# Editing an antibody against a universal stress protein

The target is a universal stress protein, or possibly one domain of it: MFKRIVLAVDGSVDAGRALRATGELARLHGSEVLVVHGRELGLLMPLVPGAPAPTRQLTVDTEDEARRLLSSAVSELRDWQPRVRGQLLPRQGQVAQQIVEAARTAQADLIVLGARGMSQMWELVAGGPAQKVVRLADRPVLLVR

The starting antibody Fv, with its heavy chain (HC) and light chain (LC) each numbered sequentially: VH: QVQLVQSGAEVKKPGSSVKVSCKASGGTSNSYAISWVRQAPGQGLEWMGWILLRSGYANYAQKFQGRVIITADESSNTAYMELNSLKSEDTAVYYCAKEEEEETDGVFIDEYFGFAIWGQGTMVTVSS VL: DIVLTQTPLSLPVSLGDQASISCRSSQSYEGFDGDIYLHWYLQKPGQSPKLLIYKVSNRASGVPDRFSGSGSGTDFTLKISRVEAEDLGVYFCSQDVNGVIYTFGAGTKLELK

Modelled complex:
Amino acid sequence: MFKRIVLAVDGSVDAGRALRATGELARLHGSEVLVVHGRELGLLMPLVPGAPAPTRQLTVDTEDEARRLLSSAVSELRDWQPRVRGQLLPRQGQVAQQIVEAARTAQADLIVLGARGMSQMWELVAGGPAQKVVRLADRPVLLVR
Amino acid sequence: QVQLVQSGAEVKKPGSSVKVSCKASGGTSNSYAISWVRQAPGQGLEWMGWILLRSGYANYAQKFQGRVIITADESSNTAYMELNSLKSEDTAVYYCAKEEEEETDGVFIDEYFGFAIWGQGTMVTVSS
Amino acid sequence: DIVLTQTPLSLPVSLGDQASISCRSSQSYEGFDGDIYLHWYLQKPGQSPKLLIYKVSNRASGVPDRFSGSGSGTDFTLKISRVEAEDLGVYFCSQDVNGVIYTFGAGTKLELK
């Protein structure tokens, strides 16, 4: 059990804790680990009162930043498991849906992610990506705080 | 571009121990696994175990559990394999080996190519 | 553990012959993207093993196109379309489970008649 683990990362503190928990599980179970990152379309709020909001399609991080985040996570996990891969998720739709689809395609036994994200948008998130993954998943989900 | 250079041949008596080194050079100090594989004269290849150089975590083939100790010195980028309670059937060439991996530009990061990088081998002879 | 059974154990050939080596795995295993980590190595006398084919069918860098690999499930084959003198030696198949456990076949010696 837990032979195939998908770890979702976003650079947050909780994602770092989730990474270390995934490493320990992978060592104990001899698990294959797939690290995923989705470049979510940002919820755009004007920084200046009265300024027009940018379009919904602007992303929070660049492709280069996303790939560096993935590469860093993969490299760190190799302290526990010699074989770790990264996957940059498509920019289509909600990142939670993309995480669940990646886990389905990979036939993962477990999805791991941080309970909180990078954003200080707790007021706007009555179901952030972690909570949406729990609602959408058809397999075990481990949230790490 | 990683190279693996092993320590020299050894002649040992039964019951003693041997410790073979494998120094990785030409790569970064990133964590990667070094495997140990042996080959008795005229025989096939046997995987013994691996170590993660950065963390020092090792994993062993069941056949060698309890007799082999694999260690690492991260500062010198060197892995060590120690085999205890030597017997004549432990006479073999001992190799270290590493999988090659490369980042890709596609959807996935890292591809694995099997043991693409091998040390030159270390002959260990156990004779009474 | 996975057991790899190679046949034949010895394969006498003449230069220019086609050669075919079989590797049968005791269990099927696929990684995240459907990859099968079944590899082929050539060991020439007095040398370290050299990777020829990785993940069933992919030629390693510098390996001539006369080498090809195929297979699925538990049955895998290495073929050499026209054997040259430099191809003589022992061929090993290998398989791993997530890079955690590795296994080698017993080897097939390719030698002149």

All structures and binding effects described here are computed, and none has been measured.

## Trial 1: HC F108L + LC F32Y

HC F108, in CDR-H3, rests against target Q87. LC F32, in CDR-L1, lies among target R4, E32, V33, L34 and A106, and its backbone hydrogen-bonds to E32.

The pair is strongly disfavored by the calculation, and the starting design stays. The variant has no reliable placement on the target. Tyrosine's added hydroxyl may fit poorly in the snug site around LC 32, but either edit could be responsible.

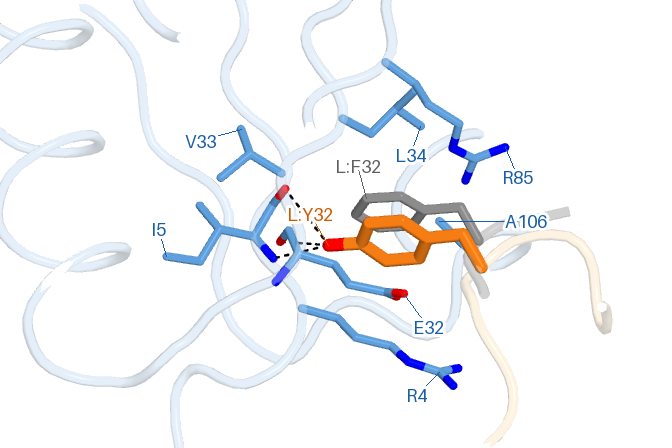
LC F32Y near target R4, E32, L34 and A106, with the old side chain in gray, the new one in orange and target residues in blue. Each close-up shows one of several predicted models, with close polar atoms joined by dashes; the text follows the consensus of the predictions, so the two can differ.

## Trial 2: HC Y57N + LC F32D

HC Y57, in CDR-H2, leans on target R27. The other edit replaces the LC F32 ring, beside target L34 and A106, with a small acid.

This variant is expected to be a much weaker binder and is dropped. Again the model cannot settle on a complex. A carboxylate among nonpolar groups and near target E32 is a plausible cause, though the pair does not isolate it.

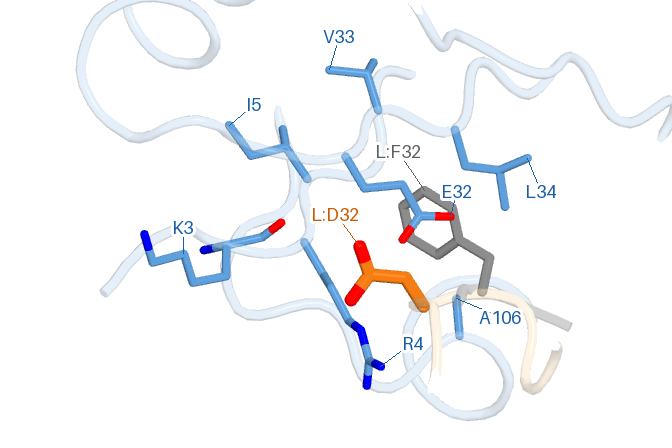
LC F32D, laid onto the earlier design's pose, with target R4, E32, L34 and A106.

## Trial 3: HC F108I + HC D110G

Both edits are in CDR-H3, where HC F108 contacts target Q87 and HC D110 forms a salt bridge with target R78.

The modelled interface improves, and both edits are carried forward. The new residues make little contact themselves: HC I108 grazes target G86, and HC G110 skims target R78, V84 and R85. The gains come nearby, as HC E103 pairs with target R67, HC V107 meets target L88 and HC I109 meets target S71. Less bulk and glycine's flexibility may let the loop settle better, although neither edit can be credited alone.

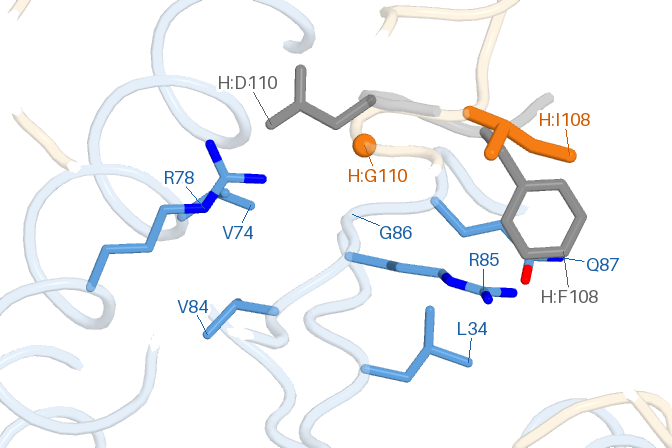
HC F108I + HC D110G with target R78, V84, R85, G86 and Q87.

## Trial 4: HC Y57N

This edit now appears alone, replacing the ring that lies against target R27 with a short amide.

The predicted effect is negative, so the trial 3 design remains the best so far. HC N57 still touches R27 and adds a hydrogen bond to the backbone of target D79, while HC V107 loses target L88. An aromatic face offers arginine a broad surface, and the new bond probably fails to make up for its removal.

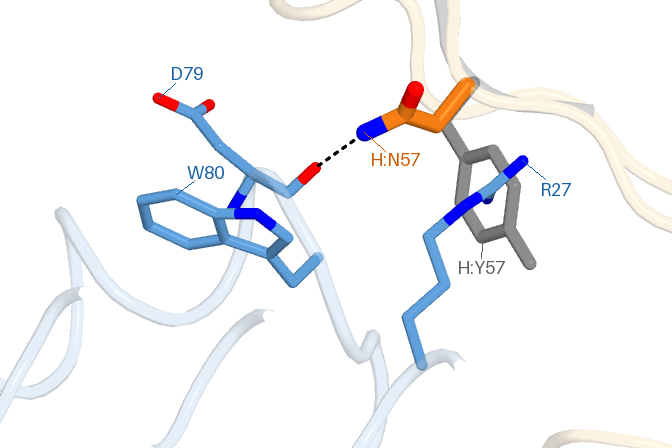
HC Y57N with target R27, D79 and W80.

## Trial 5: HC Y57T + HC Y112W

HC Y57 contacts target R27. HC Y112, in CDR-H3, lies against target R83 and hydrogen-bonds to target R78 and the backbone of P82 and V84.

Together the edits are predicted to be harmful, and neither is kept. HC T57 retains R27 and bonds to the target D79 backbone, as asparagine did. HC W112 covers target R83, V84 and R85 without tyrosine's hydrogen bonds. The links from HC E103 to target R67 and from HC V107 to target L88 disappear. The missing ring at 57, extra bulk at 112, or both could explain the result.

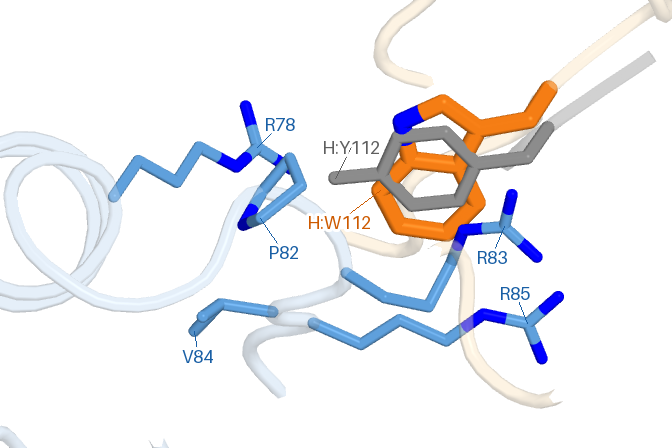
HC Y112W with target R78, P82, R83, V84 and R85.

## Trial 6: LC F32L

Leucine replaces the phenylalanine that sits among target R4, E32, V33, L34 and A106.

The edit is predicted to be harmless but brings no clear gain, so phenylalanine stays. LC L32 keeps the backbone hydrogen bond to target E32 and the same neighbors apart from V33. The site therefore seems to need a sizeable hydrophobic group, which need not be aromatic.

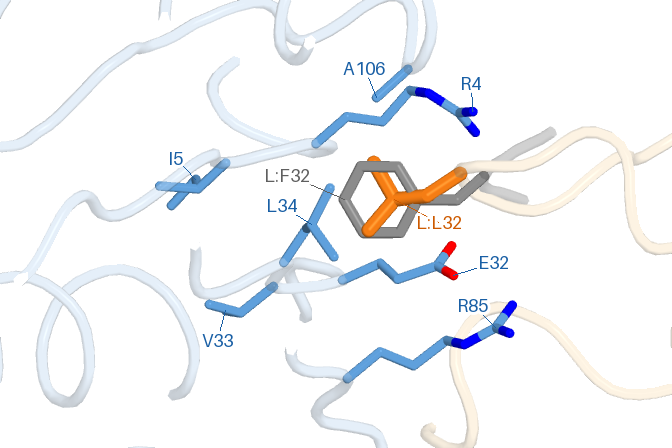
LC F32L with target R4, E32, V33, L34 and A106.

## Trial 7: LC F32Y + LC D96V

LC F32 occupies its site by target L34 and A106, while LC D96, in CDR-L3, forms a salt bridge with target R83.

The modelled interface deteriorates sharply, and the variant is set aside. No dependable binding arrangement emerges. Valine cannot pair with R83, and tyrosine brings a polar tip to a partly nonpolar site. Tyrosine also featured in trial 1, which makes it suspect, but both times it had a companion edit.

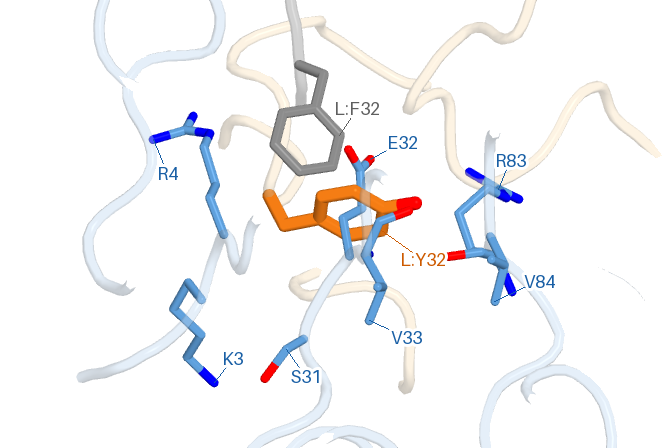
LC F32Y, laid onto the earlier design's pose, with target R4, E32, V33 and R83.

## Trial 8: LC N98E + LC G99Y

In CDR-L3, LC N98 hydrogen-bonds to the target G30 backbone, contacts target S31 and E32, and uses its own backbone to bond with target Q81. LC G99 lightly brushes target P82 and R83.

The calculation heavily disfavors this pair, leaving the trial 3 design in place. Both new residues only graze target K3 and G30. HC L52 gains target Q81, but LC V100 loses target G30 and HC V107 loses target L88. An acid near target E32, or a ring in place of glycine, may push this loop out of position.

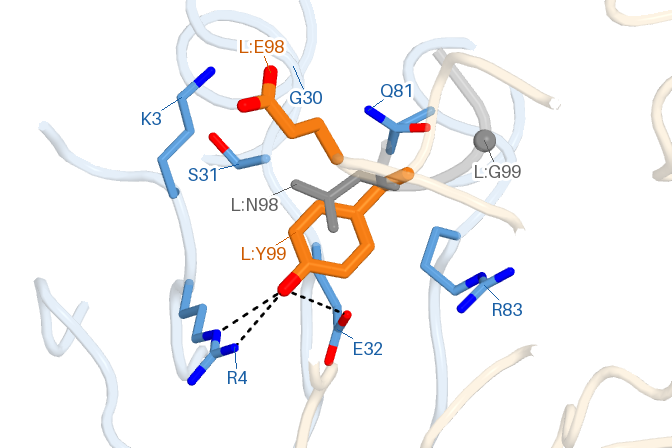
LC N98E + LC G99Y with target K3, G30, S31, E32 and Q81.

## Trial 9: HC Y112T

A small threonine replaces the tyrosine that contacts target R83 and hydrogen-bonds to target R78, P82 and V84.

The variant is expected to be a stronger binder and becomes the best design so far. HC T112 makes only glancing contact with target R78, P82 and R83. However, HC I108 now meets target Q87, HC I109 reaches target R67, and the HC G110 backbone bonds to R78, although HC V107 gives up its packing against target L88. Removing the ring probably lets CDR-H3 lie closer to the target. A residue's own hydrogen bonds can be worth less than the fit of its loop.

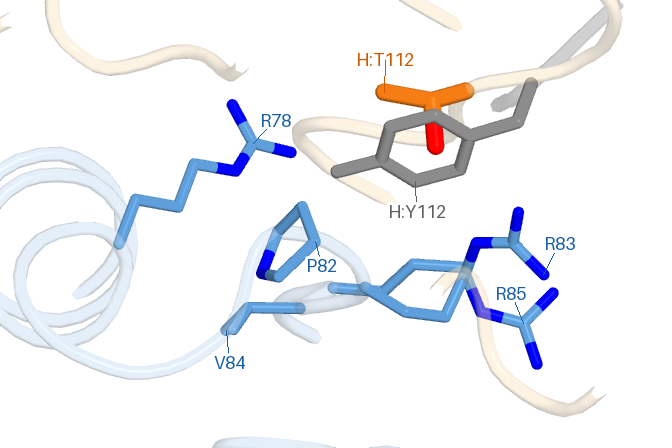
HC Y112T with target R78, P82, R83, V84 and R85.

## Trial 10: HC R54N + HC I109T

HC R54, in CDR-H2, forms a salt bridge with target D79 and hydrogen-bonds to target S75. HC I109 nestles against target R67, L70 and G86, with a backbone-to-backbone hydrogen bond to G86.

The predicted effect is strongly negative, so the trial 9 design stays. The model finds no trustworthy placement. Asparagine lacks arginine's charge and reach, and threonine offers less hydrophobic surface than isoleucine. Either loss could matter, and their shares cannot be separated.

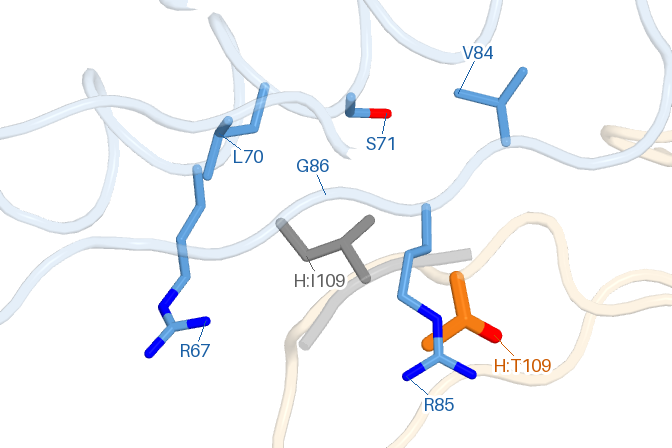
HC I109T with target R67, L70, S71 and G86.

## Trial 11: LC F32D

Aspartate is now tried alone. In the best design so far, LC F32 touches target R85 as well as R4, E32, V33, L34 and A106.

The edit is predicted to be very harmful and is discarded. It leaves the position of the antibody uncertain, so this change could have been enough to explain trial 2. The nearby arginines apparently cannot offset the lost hydrophobic contact and the cost of taking a charge out of water.

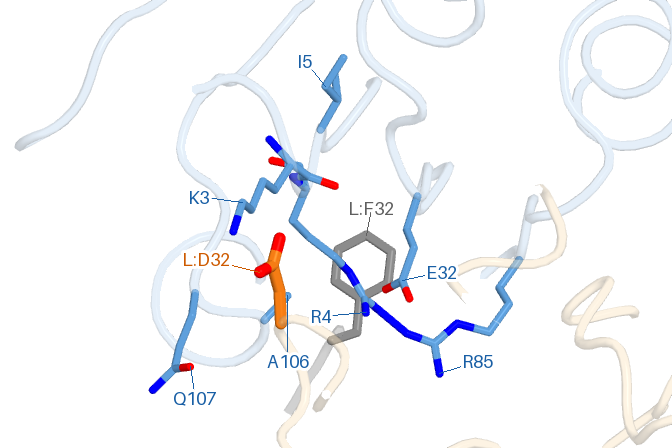
LC F32D with target K3, R4, E32, R85 and A106.

## Trial 12: HC W50L + HC E101D

HC W50, in CDR-H2, rests on target P82, and HC E101, in CDR-H3, forms a salt bridge with target R78.

With both side chains made smaller, the modelled interface deteriorates, and the edits are not kept. HC D101 preserves the salt bridge, but HC L50 has no lasting contact with the target. The HC A58 backbone gains a bond to target R27, while HC L52 loses target D79 and LC N98 loses its bond to target Q81. Losing the ring against proline is the likelier cause, though this is not isolated.

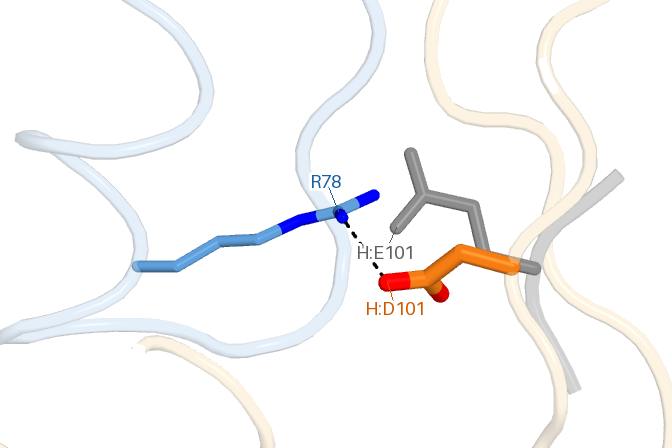
HC E101D with target R78.

## Trial 13: LC F32N

A neutral amide replaces the LC F32 ring in its site by target R4, L34 and A106.

A far weaker binder is expected, and phenylalanine is retained. As with aspartate, no convincing complex is found. Since asparagine is uncharged, charge alone is unlikely to explain the pattern. Both residues are small and polar, whereas the tolerated leucine supplies hydrophobic bulk.

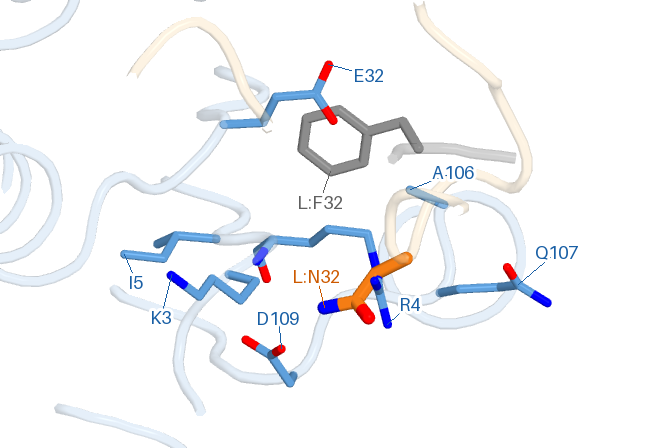
LC F32N, laid onto the earlier design's pose, with target R4, I5, E32 and A106.

## Trial 14: HC Y57D

HC Y57 now contacts both target R27 and W80, and the edit swaps it for an acid.

The change is disfavored by the calculation and is not adopted. HC D57 forms a salt bridge with R27, and the HC A58 backbone also bonds to that arginine. However, the W80 contact goes, and HC S31 loses target S75. As with asparagine and threonine, a new polar interaction seems a poor substitute for the ring's broad surface.

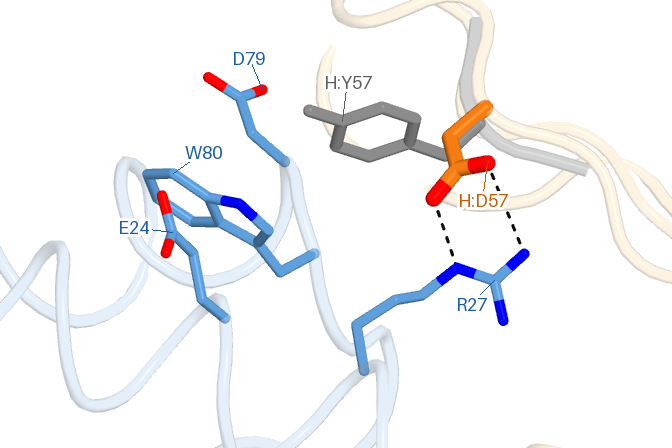
HC Y57D with target E24, R27, D79 and W80.

## What the predictions favor

The best design overall comes from trial 9 and carries HC F108I + HC D110G + HC Y112T. It is expected to be a much stronger binder than the starting design, and its interface is modelled with confidence.

Its sequence is: VH: QVQLVQSGAEVKKPGSSVKVSCKASGGTSNSYAISWVRQAPGQGLEWMGWILLRSGYANYAQKFQGRVIITADESSNTAYMELNSLKSEDTAVYYCAKEEEEETDGVIIGETFGFAIWGQGTMVTVSS VL: DIVLTQTPLSLPVSLGDQASISCRSSQSYEGFDGDIYLHWYLQKPGQSPKLLIYKVSNRASGVPDRFSGSGSGTDFTLKISRVEAEDLGVYFCSQDVNGVIYTFGAGTKLELK

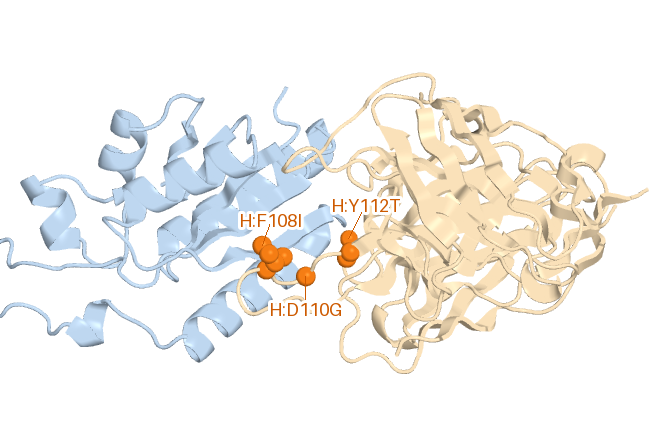
The whole final complex, with the target in pale blue, the binder in pale orange and side chains that differ from the start as orange spheres.

The predictions favor a sizeable hydrophobic residue at LC 32, either phenylalanine or leucine, against target R4, L34 and A106. They also favor tyrosine at HC 57, beside target R27 and W80. Small polar replacements are best avoided at both positions, even when they add a hydrogen bond or salt bridge.

In CDR-H3, the favored pattern is isoleucine at HC 108 together with glycine at HC 110, and a small threonine at HC 112. This appears to let the loop follow the target strand, where HC V107 and I109 make backbone hydrogen bonds to target L88 and G86.

Charge pairs support the modelled interface: HC R54 with target D79, HC E101 with target R78, HC E99 and LC D96 with target R83, and HC E111 and LC D35 with target R85. None is tested in isolation. HC W50, R54 and I109 and LC D96, N98 and G99 are changed only in disfavored pairs, so keeping them is prudent, though their individual importance remains uncertain.